Fitting a nanobody to a SAM domain

How do you grip a surface that is both oily and acidic? This site, on a SAM domain-containing protein from Patellogastropoda (the true limpets), mixes tryptophans and leucines with glutamates and an aspartate. Covering nonpolar side chains is generally favorable, but taking water away from a carboxylate has a cost.

The target sequence is: MNTNVAKADRKANIPDCLYWSCEEVADWIEELGFSKYRDCFLNNFIDGKKLITVTSSALPNMGVSDFTHIKIITAAVRELLDIPLEDSLEFSCYRNPRLLYLQLKSKTGYTYDHMTYNAFKIQNARFLKP

The starting nanobody is: QVQLQESGGGLVQPGGSLRLSCAASGSLSDFLPTGWYRQPPGKQREWVATITKSGDIIYADSVKGRFAISRDNAKNTVYLQMNDLKPEDTAVYYCNARKGSDTSWGQGTQVTVSS

Backbone model:
Amino acid sequence: MNTNVAKADRKANIPDCLYWSCEEVADWIEELGFSKYRDCFLNNFIDGKKLITVTSSALPNMGVSDFTHIKIITAAVRELLDIPLEDSLEFSCYRNPRLLYLQLKSKTGYTYDHMTYNAFKIQNARFLKP
Amino acid sequence: QVQLQESGGGLVQPGGSLRLSCAASGSLSDFLPTGWYRQPPGKQREWVATITKSGDIIYADSVKGRFAISRDNAKNTVYLQMNDLKPEDTAVYYCNARKGSDTSWGQGTQVTVSS
């Protein structure tokens, strides 16, 4: 983990939850009323960077099959990350830099771990505005 | 800033009922009270019930069928109707409101169920 990246992203108003540990995510899901899914999130290694991957199609594979629970969890994740609902059609047409950045940060590897939001925007500037 | 105020607690006999209220003040567009929690004597705070922005409701197993959460959006207030109260329900009851990763808590209201 690179705390300098988290510091830079905090200054760029990226949500602190992006840098939550698996335990912090698990604590959050428990506080929502889903303590029965705490171990589910821990066993799937869902940290803050992986939150964006917690979708309606992913949750059943993790052991969350109740449709109402899936609806609540996915909405809570999108609210926590301050991003549109997963079914938004404007993402690719608008080239939303924040959503693209969060998707990048969910990947594993040195390049992704060390990317800051401001560096991402600079490196991808020609693709972020139509 | 959101401020939350719980009310409606008190002393009640087993089998009795109480209705808790949680009123939010401040910016109306960003904050809705969403949940009730309780802290029994000597124990950690535990979740009781949630009502989402869309109106979906879930309860802790220990209160399902006895408690009912509801919300009045015009008054920016969430309620907890507590029926068939048991000594195990004795606790300080808190509501919360969430905006992103930020959570605001009320001061709490005491509920005591004793004969």

All structures and effects here come from a prediction model, and real binding may differ. Numbering runs sequentially along each chain, not by an antibody scheme.

At the start, the binder's framework residues Tyr37 and Trp47 meet target Glu31 and Gly33. Its CDR2 loop reaches target Leu32, Phe34, Lys71 and Ile72, while CDR3 contacts Trp20, Glu31 and Leu32. Every substitution is in the binder, and each mutant is built on and compared with the best design so far.

The first mutant is Leu28Ile, at a CDR1 position with no lasting target contact. Predicted affinity is essentially unchanged, so leucine stays. Isoleucine finds no partner either, which probably explains why moving a methyl group matters so little.

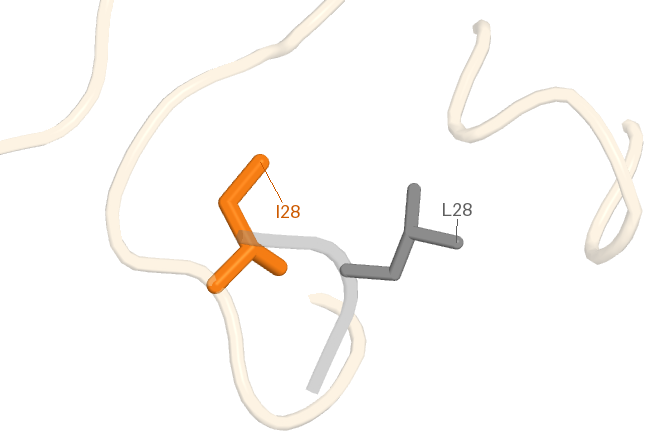
Leu28Ile, with the old side chain in gray and the new in orange; target residues, blue in these close-ups, are too distant to appear here. Only one of the repeated predictions is pictured each time, with dashes for its possible hydrogen bonds; a bond that most other predictions lack is treated as absent in the text.

Thr103Lys changes a CDR3 residue that also lacks a steady contact. Predicted affinity increases, and the substitution is kept. Lys103 forms salt bridges with target Asp27 and Glu31, suggesting that its length and positive charge let it engage acids that threonine cannot. The pose shifts as well: binder Thr50 moves its hydrogen bond from the backbone of target Leu32 to that of Glu31, binder Tyr37 loses its bond to that backbone, and binder Ser54 gains one to target Glu79.

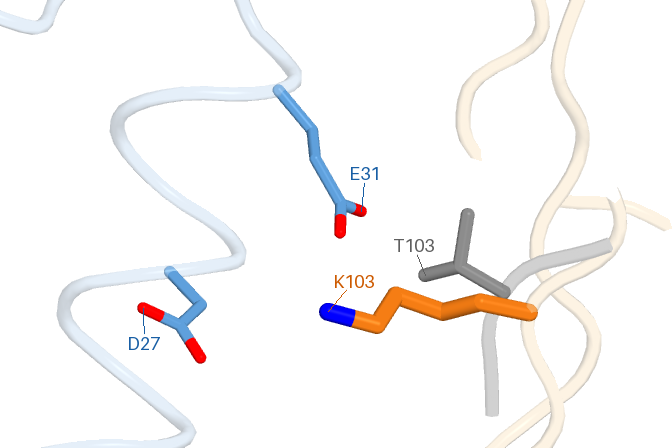
Thr103Lys with target Asp27 and Glu31, the old binder laid onto the new pose.

In CDR2, Ile58Phe replaces a side chain resting against target Ile72. Predicted affinity decreases sharply, and isoleucine stays. The model cannot place this mutant reliably, perhaps because the ring is too bulky for the space beside Ile72.

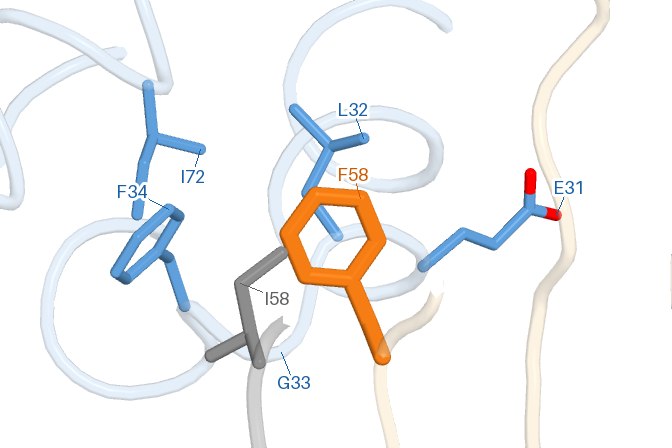
Ile58Phe with target Leu32, Gly33, Phe34 and Ile72.

Ser54Ala/Arg98Leu alters two loops. Binder Ser54 hydrogen-bonds to target Glu79 through both backbone and side chain, while Arg98 lies against target Trp20 and forms a salt bridge with Glu31. The result is a large decrease in predicted affinity, and the pair is dropped. Ala54 has no steady contact, and Leu98 touches target Glu31 and Leu32 without offering a charge. Losing polar partners for two glutamates is the likely cause, though the share of each substitution is unknown.

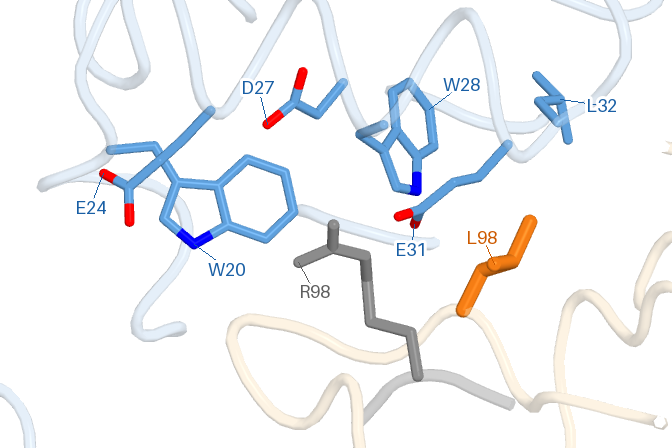
Arg98Leu with target Trp20, Trp28, Glu31 and Leu32.

Thr50Trp swaps the CDR2 threonine that bonds to the backbone of target Glu31 and sits against target Leu32. Predicted affinity decreases steeply, so threonine remains. No dependable pose emerges. A residue this close to the target's backbone may have no room for an indole, and the hydroxyl is gone too.

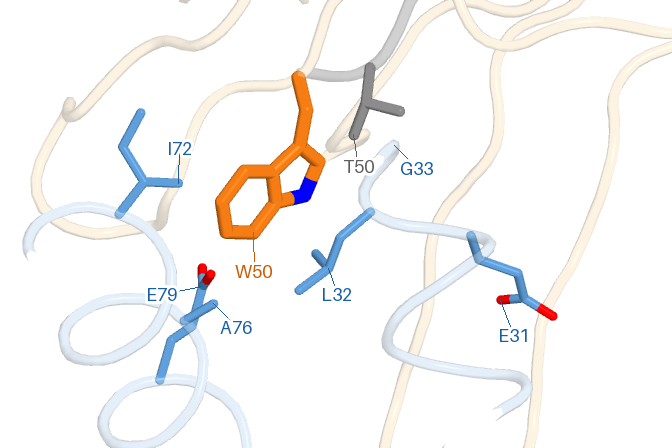
Thr50Trp with target Glu31, Leu32, Ile72 and Glu79.

Next, Lys103Tyr replaces the lysine paired with target Asp27 and Glu31. This brings a large decrease in predicted affinity, and lysine is retained. The mutant's placement is uncertain, but neutral tyrosine cannot form either salt bridge. Since the earlier threonine allows a pose without them, the ring's bulk may also matter.

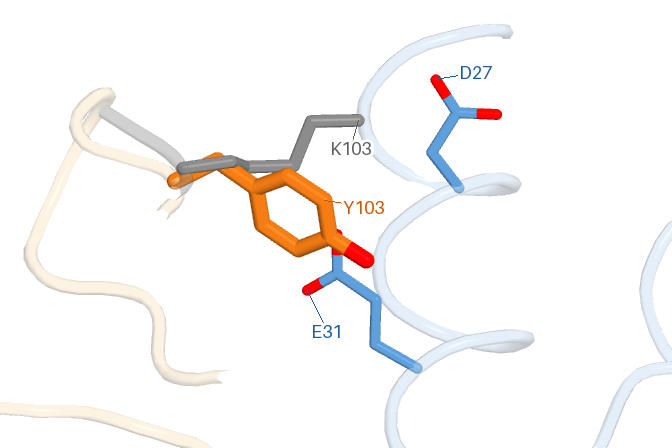
Lys103Tyr with target Asp27 and Glu31.

Thr50Phe returns to the threonine that contacts target Glu31 and Leu32. Predicted affinity decreases greatly, and the mutant is set aside with no trustworthy pose. Two aromatics now give the same result, which suggests that this position needs small size, a hydroxyl, or both.

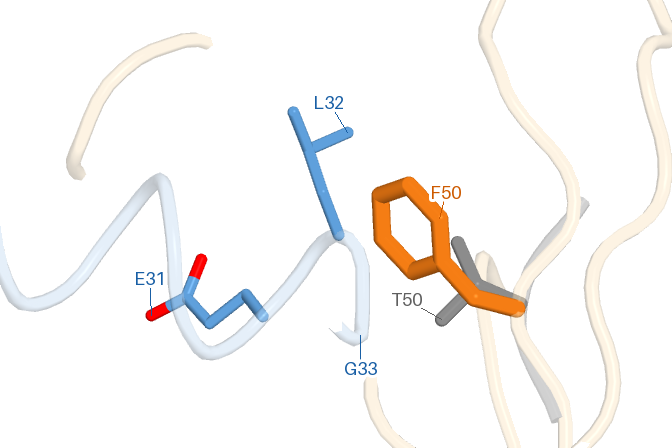
Thr50Phe laid onto the earlier design's pose, with target Glu31, Leu32 and Gly33.

Gly100Pro changes a CDR3 glycine that only grazes target Asp16 and Trp20. A steep decrease in predicted affinity follows, so glycine stays. There is no reliable pose, and such faint contacts hardly explain the loss. Proline's restricted backbone may prevent a loop shape that glycine allows.

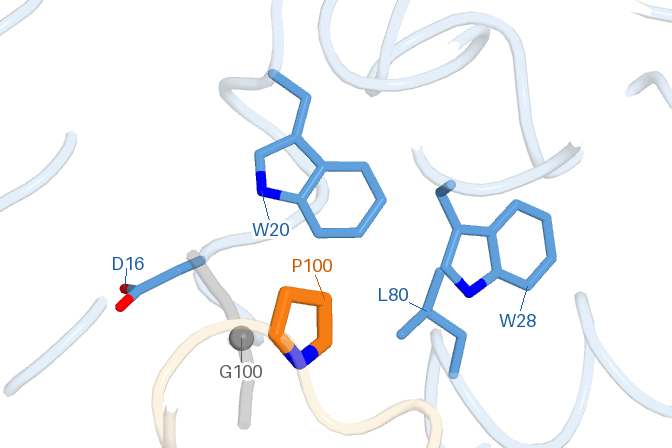
Gly100Pro with target Asp16, Trp20, Trp28 and Leu80.

In Pro33Lys/Ile58Thr, the outgoing CDR1 proline rests on target Glu31 and Leu32, and the isoleucine on target Ile72. Predicted affinity decreases sharply, and neither substitution is kept. The model settles on no clear pose. Both changes put polar groups near nonpolar target surface, and either or both could be responsible.

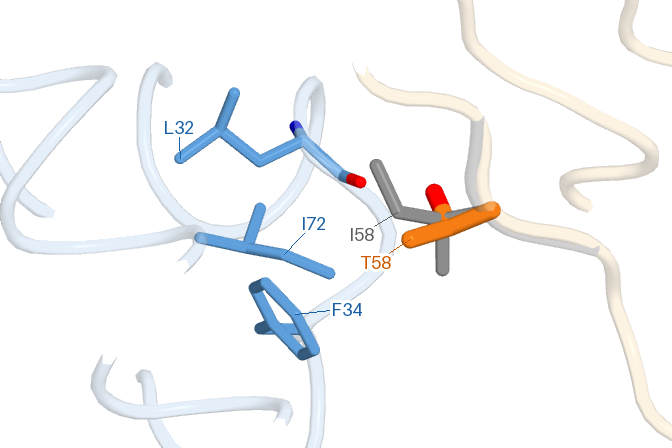
Ile58Thr laid onto the earlier design's pose, with target Leu32, Phe34 and Ile72.

Pro33Leu changes only that proline beside target Glu31 and Leu32. Predicted affinity increases, making this the best design so far, with Lys103 already in place. Leu33 keeps both contacts and adds target Trp28. A longer nonpolar side chain plausibly covers more of this hydrophobic patch without bringing a charge to it.

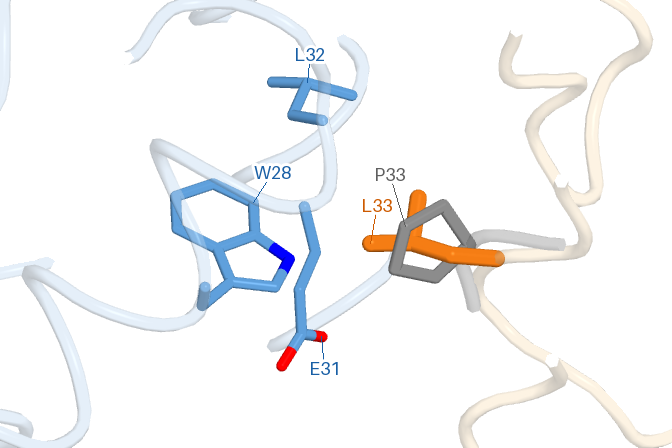
Pro33Leu with target Trp28, Glu31 and Leu32.

Ser54Glu replaces the serine that hydrogen-bonds to target Glu79. Predicted affinity holds about level, and serine stays. Glu54 makes no steady contact, and the pose shifts: the binder's Leu32 leaves target Leu80 and picks up Ala75 and Ala76, while binder Tyr37 takes over from Thr50 at the backbone of target Glu31. These new contacts may offset the losses. The serine's bonds look dispensable, hinting that Arg98Leu is the costlier half of Ser54Ala/Arg98Leu.

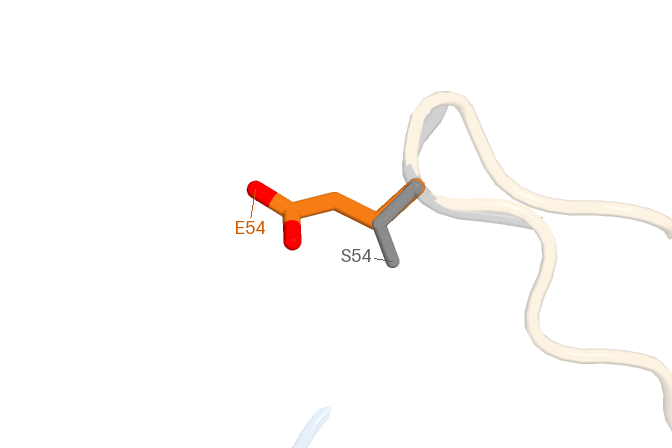
Ser54Glu, the old binder laid onto the new pose, with no target residue near enough to draw.

Thr52Tyr/Ser101Phe introduces two aromatics. Binder Thr52 lightly brushes target Leu32 and Glu79, and binder Ser101 hydrogen-bonds to target Trp20. Predicted affinity decreases by a wide margin, and the pair is discarded. With no reliable pose to inspect, crowding by either ring and loss of the serine's bond are all possible causes.

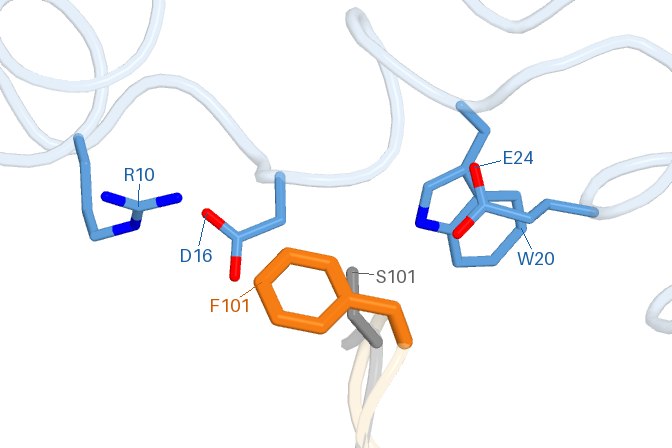
Ser101Phe laid onto the earlier design's pose, with target Arg10, Asp16, Trp20 and Glu24.

Lys53Leu/Asp102Tyr changes a CDR2 lysine that just reaches target Glu79 and a CDR3 aspartate with no regular partner. There is little change in predicted affinity, and neither is carried forward. The pose shifts much as it does with Ser54Glu. Neither new side chain holds a target contact, which may be why such different chemistry is tolerated.

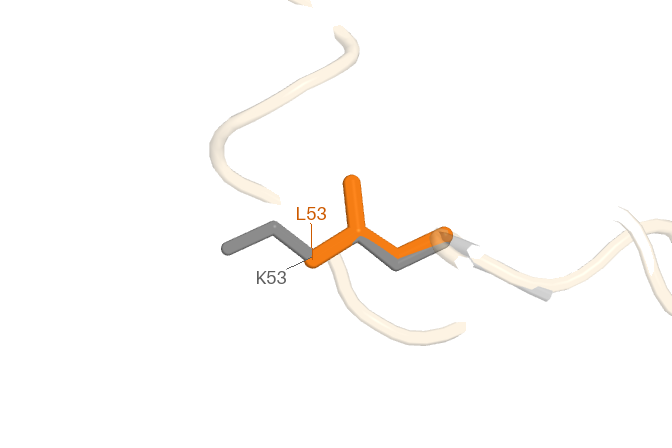
Lys53Leu, the old binder laid onto the new pose, with no target residue in drawing range.

Leu32His/Ile58Val replaces the binder's CDR1 leucine, which lies on target Glu79 and Leu80, and its isoleucine next to target Ile72. Predicted affinity increases, and both substitutions join the best design so far. His32 keeps the leucine's contacts and adds a hydrogen bond to the backbone of Glu79. Val58, though smaller, touches target Gly33 and Phe34 as well as Ile72. The gain could come from the new bond, a closer fit around valine, or both.

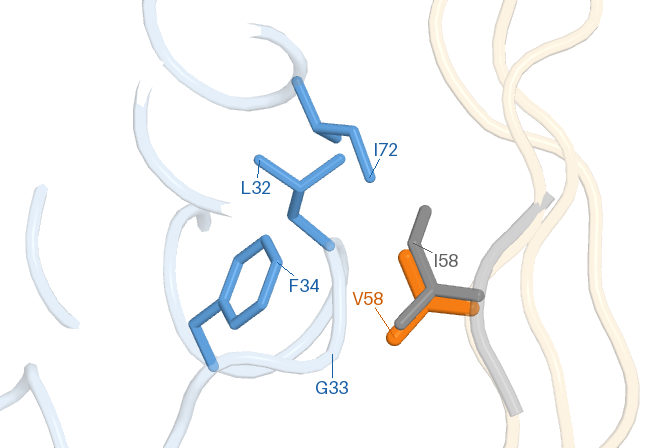
Ile58Val with target Leu32, Gly33, Phe34 and Ile72.

Lys53Glu/Arg98Asp reverses two charges. Binder Lys53 now rests against target Glu79, and Arg98 still contacts target Trp20 and pairs with Glu31. Predicted affinity decreases heavily, so both basic residues stay. The model finds no convincing pose. Repulsion from the target's glutamates is a likely reason, along with the lost salt bridge, but the two substitutions cannot be separated.

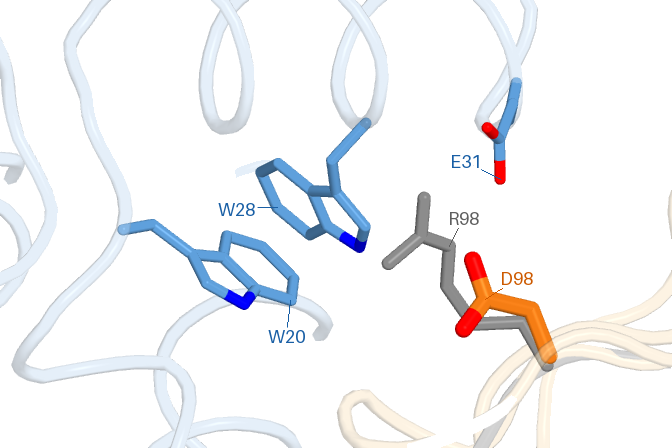
Arg98Asp laid onto the earlier design's pose, with target Trp20, Trp28 and Glu31.

The best design overall carries Leu32His/Pro33Leu/Ile58Val/Thr103Lys. Its predicted affinity is far higher than that of the starting nanobody, and its interface is modelled with confidence.

Its sequence is: QVQLQESGGGLVQPGGSLRLSCAASGSLSDFHLTGWYRQPPGKQREWVATITKSGDIVYADSVKGRFAISRDNAKNTVYLQMNDLKPEDTAVYYCNARKGSDKSWGQGTQVTVSS

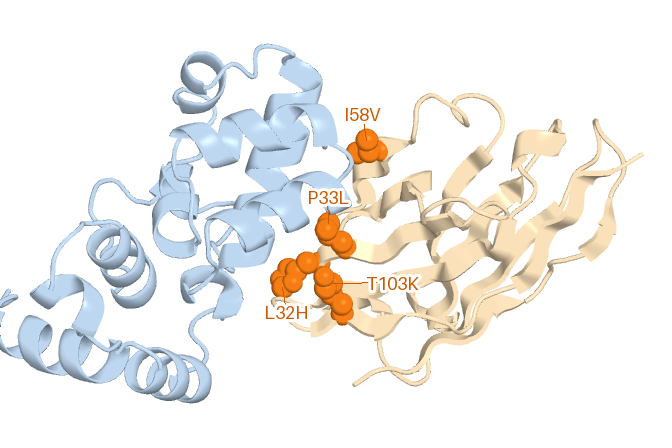
The final complex, with the target in pale blue, the binder in pale orange and the side chains that differ from the start as orange spheres.

The predictions favor a binder that meets this target's acids with long, positive side chains: Arg98 and Lys103 both pair with target Glu31 in the final complex. For the nonpolar surface they favor moderate aliphatic residues, with binder Leu33 on target Trp28 and Leu32, and binder Val58 by target Phe34 and Ile72. Hydrogen bonds complete the interface, from binder Thr50 and His32 to the target backbone at Glu31 and Glu79, and from binder Ser101 to target Asp16 and Trp20. His32 and Val58 are supported only as a pair.

Binder positions 28, 53, 54 and 102 each tolerate at least one substitution. The predictions argue against aromatic rings at 50, 58 and 103 and proline at 100, and, on the evidence of double mutants, against giving up the arginine at 98.